Designing a minibinder against a DUF4431 domain protein

A tryptophan sits on a strand of the DUF4431 domain-containing protein from Neisseriaceae, just after two glycines. Around it lie loops and a helix bearing proline, phenylalanine and arginine. The structures and binding effects described here, however plausible, are computed and not measured.

The target sequence: MKRLLALLFLCVSLPALAYEYKYGEWVAFTGKLQTMRGGWMAIVLDKPITVVPKPGDDDGIDTPETGVRIMQLAMSSPEHFRQYRQFKGRMARVQCETLFHSHTAHHQTPVLCSVARISAPDRP

The starting binder, of 67 residues: GKFYVVLYEDGTFILYEEDDFDYAKEQGLPYPYEPIDIGIEADTEEEALKKVDKKRKEYLKEREERR

The two are predicted to dock like this:
């Protein structure tokens, strides 16, 4: 009984507080690059994140999302695909030009990363 | 195998190997969800990427001229 309460208390007091990110920000993530069923490309995060609109920037499209662990990579350059191939299936650093909310049927995850660059993962 | 690329109106694109493209079509490739080209195919990945890059640049130039 007391061990269960202490374990519960430790779980609550050590939440990996989901880092809060904003839509539209230039931001990078380290995670595993994984091609999903159906061929779309993603970054898989070790810990979930929360993405919210910037203060005052609520347009009804970029709604808050919690528990985000998988983001589709939106690529607009052949170089992005070549960089992806270098790290496919492994950890990598993805620089996002922006984060945005899904708003068409071709978007596979609630939050997407508009890719600027894919590179080796950062060292601690 | 063949490669296929779908180019979307926001200038992004998805490259598929043939088997993945067949699967995506059966799952409901987003017709008619505003792709601007769904018929880009090539024998190699690099050729497919060159084709879509050219079409993407032409589309963006044309769109800017309409403004």
């Amino acid at each position: 009984m007391k061990r269960l309460l202490a374990l519960l208390f430790l779980c609550v007091s050590l939440p990996a507080l989901a880092y809060e990110y904003k839509y539209g920000e230039w931001v990078a993530f380290t995670g595993k690059l994984q091609t999903m069923r159906g061929g779309w490309m993603a970054i898989v995060l070790d810990k979930p994140i929360t993405v919210v609109p910037k203060p005052g920037d609520d347009d009804g499209i970029d709604t808050p999302e919690t528990g985000v662990r998988i983001m589709q990579l939106a690529m607009s350059s052949p170089e992005h695909f070549r960089q992806y191939r270098q790290f496919k299936g492994r950890m990598a650093r993805v620089q996002c030009e922006t984060l945005f909310h899904s708003h068409t049927a071709h978007h596979q995850t609630p939050v997407l990363c508009s890719v600027a660059r894919i590179s080796a993962p950062d060292r601690p | 195998g063949k490669f296929y690329v779908v180019l979307y109106e926001d200038g992004t694109f998805i490259l598929y190997e043939e088997d993945d493209f067949d699967y995506a079509k059966e799952q409901g490739l987003p017709y008619p969800y505003e792709p601007i080209d769904i018929g880009i195919e090539a024998d190699t990945e690099e050729e497919a990427l060159k084709k879509v890059d050219k079409k993407r640049k032409e589309y963006l130039k044309e769109r800017e001229e309409r403004r």

Each design mutates the template, meaning the best binder so far, and is compared with it.

With L49→A and D53→S in the binder's second helix, binding to the target probably deteriorates. Both side chains shrink and one loses its charge, but neither this design nor the start docks reliably, so contacts offer no explanation. The start remains the template.

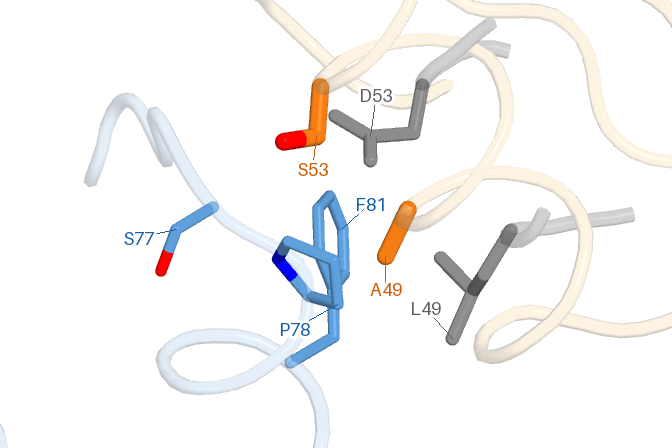
L49→A and D53→S near target S77, P78 and F81, with old side chains gray, new ones orange and target residues blue. In every panel, a dashed line is a polar contact in that particular model; the description keeps to bonds found in a majority of the models.

If E34→D is engineered into a binder loop, the target is predicted to find it a tighter partner. A credible complex now emerges, with D34 grazing target T104 and H106. Aspartate keeps the charge on a shorter arm, which may fit better here, though such light contact hardly explains the change. D34 enters the template.

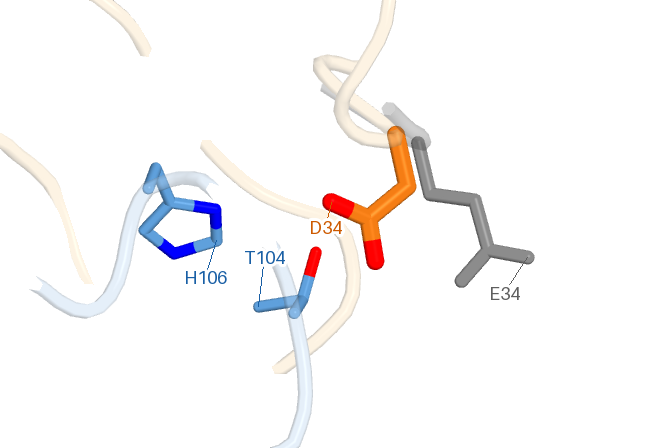
E34→D beside target T104 and H106.

Here D20→N and E45→Q sharply lower predicted binding. In the template, D20 of the first helix rests against target G38 and G39, while E45 of the second forms a salt bridge with target R85. With both acids turned into neutral amides, the binder has no dependable placement. Losing the charge pair is a plausible cause, but either mutation could contribute. Neither is kept.

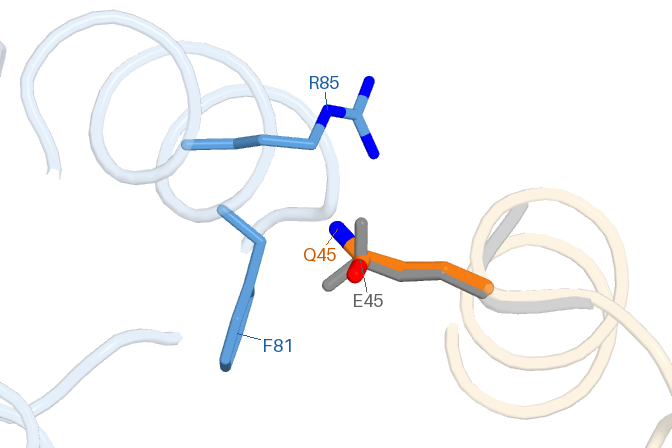
E45→Q, overlaid on the template's pose, with target F81 and R85.

The L29→W variant is expected to bind more tightly than the template. The loop leucine only brushes target A105 and Q108, whereas tryptophan lies against G38, W40 and Q108. Its broad ring probably suits both the aromatic neighbour and the backbone that glycine leaves uncovered. W29 is carried forward.

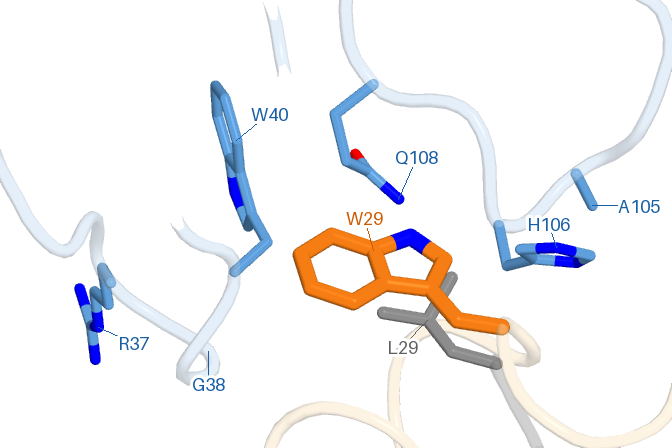
L29→W among target G38, W40, A105 and Q108.

Upon I14→M and K25→L, the modelled complex forms more readily. Position 14, on the binder's second strand, trades contact with target H106 for contact with W40. Methionine is longer and more flexible than isoleucine, and its sulfur sits well against aromatic rings. Position 25, in the first helix, makes no lasting contact either way, but could still help the fold. Both join the template.

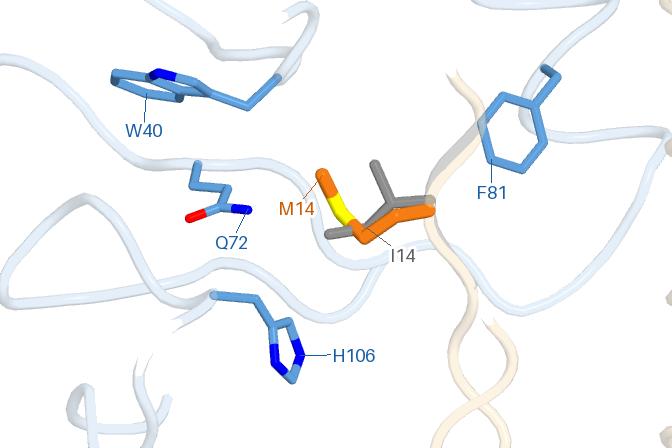
I14→M near target W40 and H106.

For the variant with L15→Y and Y23→Q, binding probably deteriorates severely. Binder L15, on the second strand, normally meets target F81, and Y23, in the first helix, covers target R37 and G38. The variant cannot be placed with confidence. Tyrosine may crowd F81, and glutamine lacks a flat ring to lay over the target loop, but the effects cannot be separated. The template stands.

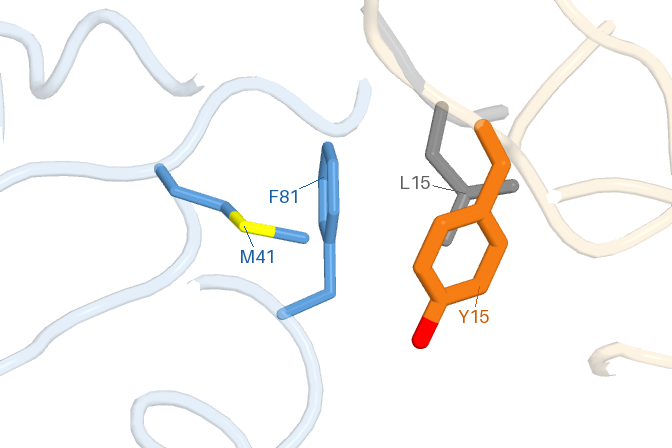
L15→Y near target M41 and F81.

With V5→A and W29→L engineered in, the target should find a looser partner, by prediction. Position 5, on the first strand, stays clear of the target. Leucine at 29 gives up tryptophan's contacts with target G38 and W40 and only skims H106 and Q108, while binder F13 gains target P78. This agrees with the earlier benefit of the large ring, although A5 may also matter. Both are dropped.

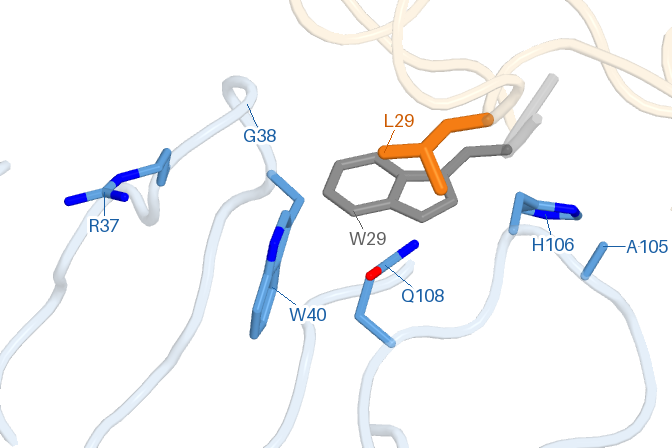
W29→L among target G38, W40, H106 and Q108.

Here E45→R lowers computed binding steeply. The glutamate that pairs with target R85 becomes a positive residue facing another, and no reliable complex remains. Repulsion is the natural inference, and with no accompanying mutation this is the clearest evidence for an acid at 45. E45 stays.

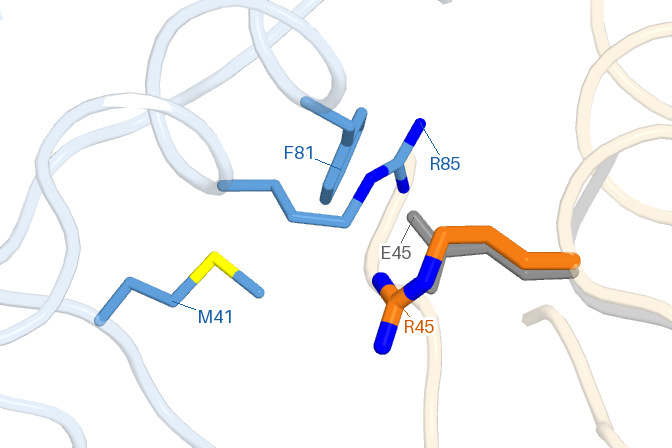
E45→R, overlaid on the template's pose, near target F81 and R85.

The variant carrying G11→A and I38→A is predicted to bind more tightly than the template. On the second strand, G11 lightly touches target M75 and S76, and alanine touches only S76. Binder loop position 38 has no persistent contact before or after. Elsewhere, W29 gains a hydrogen bond to target Q108 but leaves H106, and binder T12 leaves target M75. The benefit may come indirectly from a small shift in seating. Both alanines enter the template.

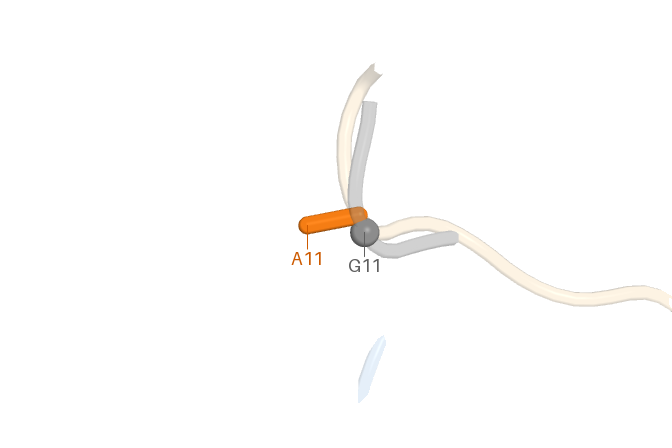
G11→A, with no target residue close enough to draw.

Upon D22→N, the complex is predicted to form about as readily. This first-helix position does not engage the target as acid or amide, so its charge seems dispensable. Binder W29 slips away from target G38 at no evident cost. The template is unchanged.

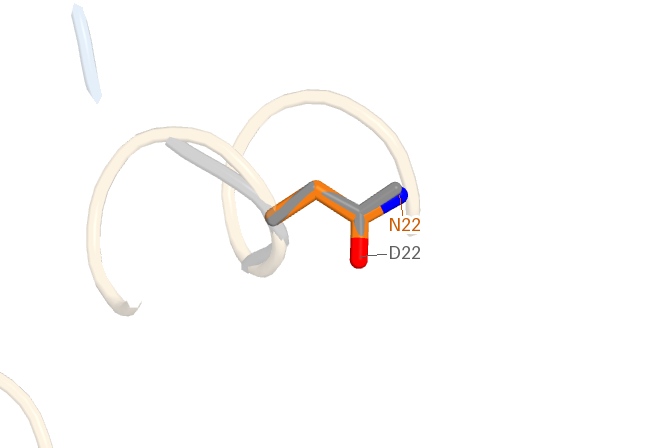
D22→N, with no target residue in drawing range.

For the K55→R variant, binding probably persists unchanged. One long, positive side chain replaces another in the second helix, and neither holds on to the target. The template keeps K55.

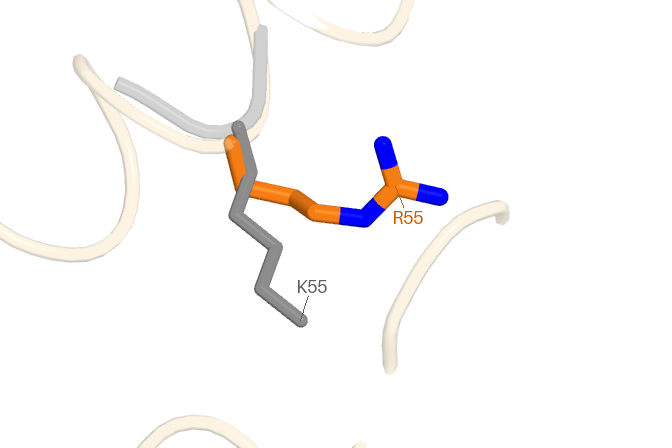
K55→R, shown without target residues because none is near enough.

If Y8→F and D53→Y are introduced, the target is expected to find a much looser partner. In the template, Y8 of the first strand leans on target H106, and D53 on target P78. The design removes a hydroxyl from one and puts a bulky ring at the other, and its docking becomes uncertain. This pair alone cannot show which matters. Neither is retained.

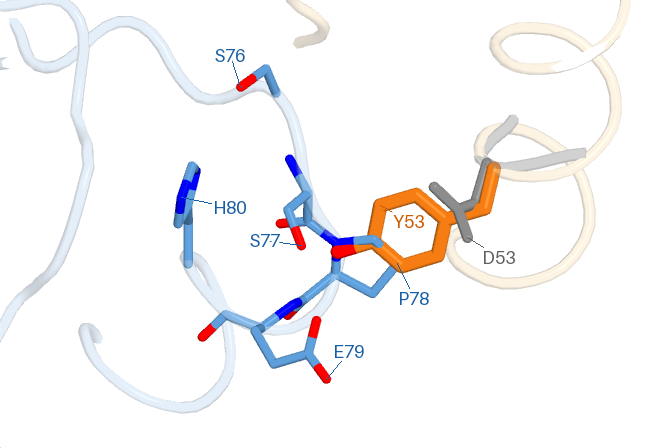
D53→Y, overlaid on the template's pose, near target S76, S77 and P78.

Here D22→N and D53→Y keep predicted binding about steady. N22 again stays off the interface, while Y53 keeps target P78 and adds S77. Binder T12 also reaches target A74, and D34 hydrogen-bonds to target T104, yet the extra contacts bring no clear gain. Since Y53 is tolerated, the previous loss probably owes more to Y8→F, and thus to the missing hydroxyl. The template stays as it is.

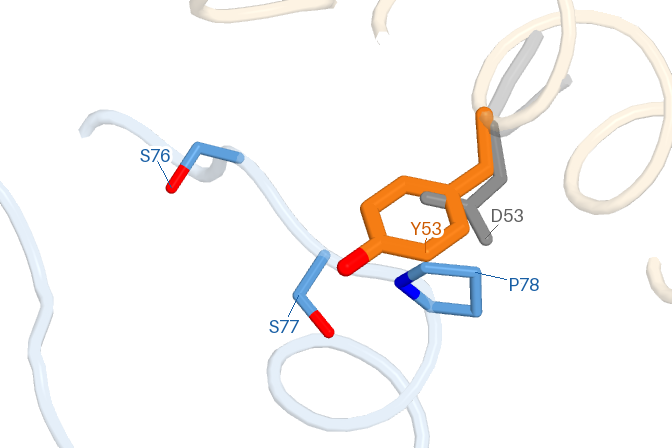
D53→Y beside target S76, S77 and P78.

The A24→Y variant binds far less tightly than the template in the model. The first-helix alanine just reaches target G38, whereas tyrosine grazes H106. Binder W29 loses target G38, W40 and its hydrogen bond to Q108. The new ring appears to displace the tryptophan, and fresh contacts from binder T12 to target M75 and from F13 to target P78 do not compensate. A24 is kept.

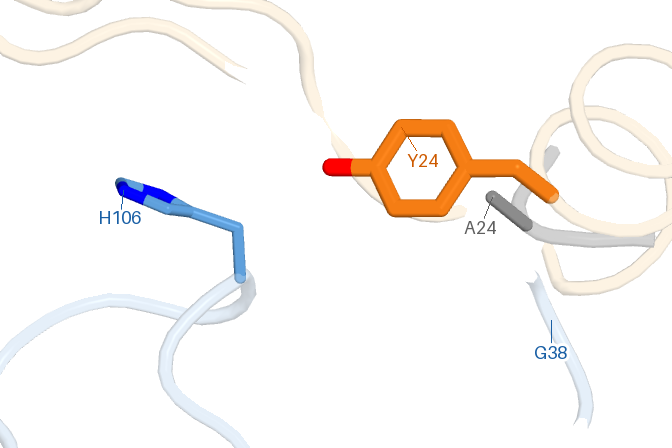
A24→Y with target G38 and H106.

Upon M14→I and L49→I, the modelled complex forms much less readily. In the template, M14 spans target W40 and H106, and L49 nestles against target P78 and F81. The variant has no trustworthy placement. Isoleucine branches close to the backbone, shortening the reach at 14 and suiting the helix less well at 49. Earlier templates dock with I14, so that mutation may not explain everything. Both are discarded.

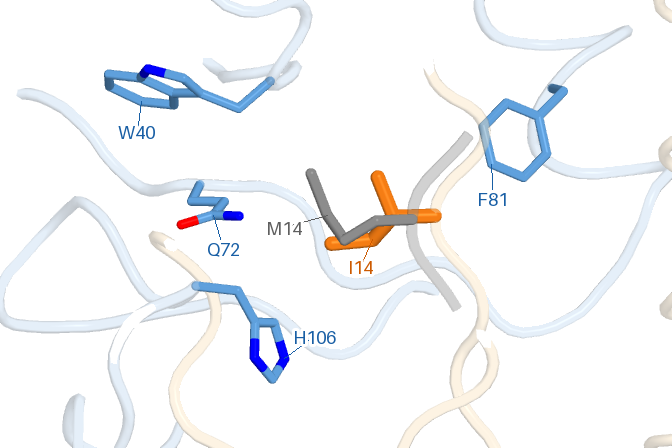
M14→I, overlaid on the template's pose, near target W40 and H106.

For the variant with A11→V and L15→Y, binding probably deteriorates greatly. Both second-strand residues grow, one beside target S76 and the other against F81, and a credible complex disappears. Both designs containing Y15 fare badly, which suggests limited room by F81, though neither isolates it. The template is retained.

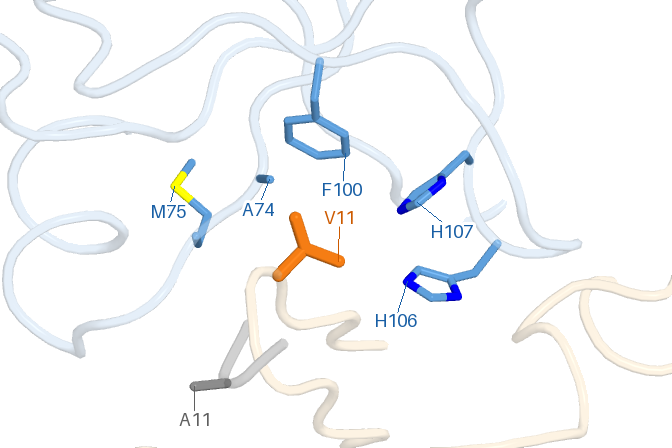
A11→V, overlaid on the template's pose, near target A74, M75 and H106.

With W29→L and A38→I, the target is predicted to find a far looser partner. Leucine keeps none of tryptophan's contacts with target G38, W40, A105 and Q108, including the hydrogen bond, for which its side chain has no donor. Binder position 38 remains out of contact, though restoring its bulk may contribute. Binder F13 gains target P78 and E46 gains target R82, without offsetting the loss. Neither mutation is adopted.

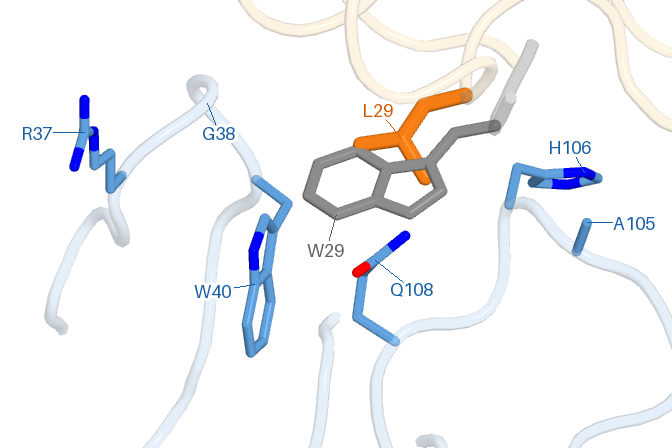
W29→L amid target G38, W40, A105 and Q108.

The best design overall carries G11→A, I14→M, K25→L, L29→W, E34→D and I38→A. It is predicted to bind far better than the start, through a confidently modelled interface.

Its sequence: GKFYVVLYEDATFMLYEEDDFDYALEQGWPYPYDPIDAGIEADTEEEALKKVDKKRKEYLKEREERR

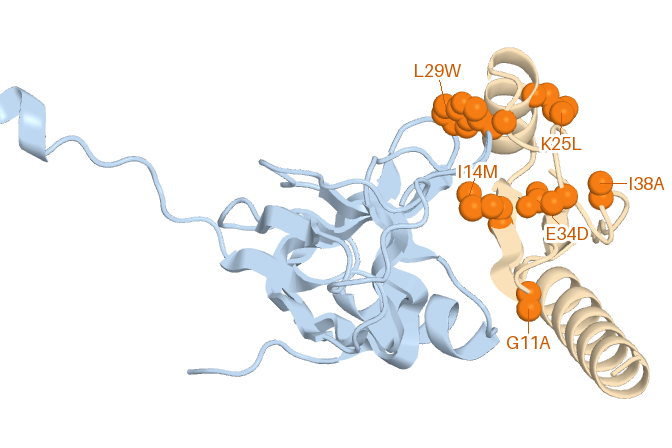
The final complex, with the target pale blue, the binder pale orange and side chains that differ from the start as orange spheres.

The predictions favor a binder that covers target W40 and its neighbouring loops. That calls for tryptophan at binder position 29, hydrogen-bonded to target Q108, and probably a flexible methionine at 14 and tyrosine at 8, both against target H106. Binder D20 and Y23 cover the target's R37 to G39 stretch, P32 meets target A105, and aspartate is preferred to glutamate at 34.

Toward the target's helix, the predictions favor an acid at binder position 45 opposite R85, with leucines at 15 and 49 against F81. Binder F13 anchors the second strand through a backbone hydrogen bond to target M75, and R56 bonds to the backbone of target S76. Positions 22, 53 and 55 tolerate the replacements D22→N, D53→Y and K55→R. The changes to avoid are a positive charge at 45, a large ring at 24, leucine at 29 and, less certainly, extra bulk at 11 or 15.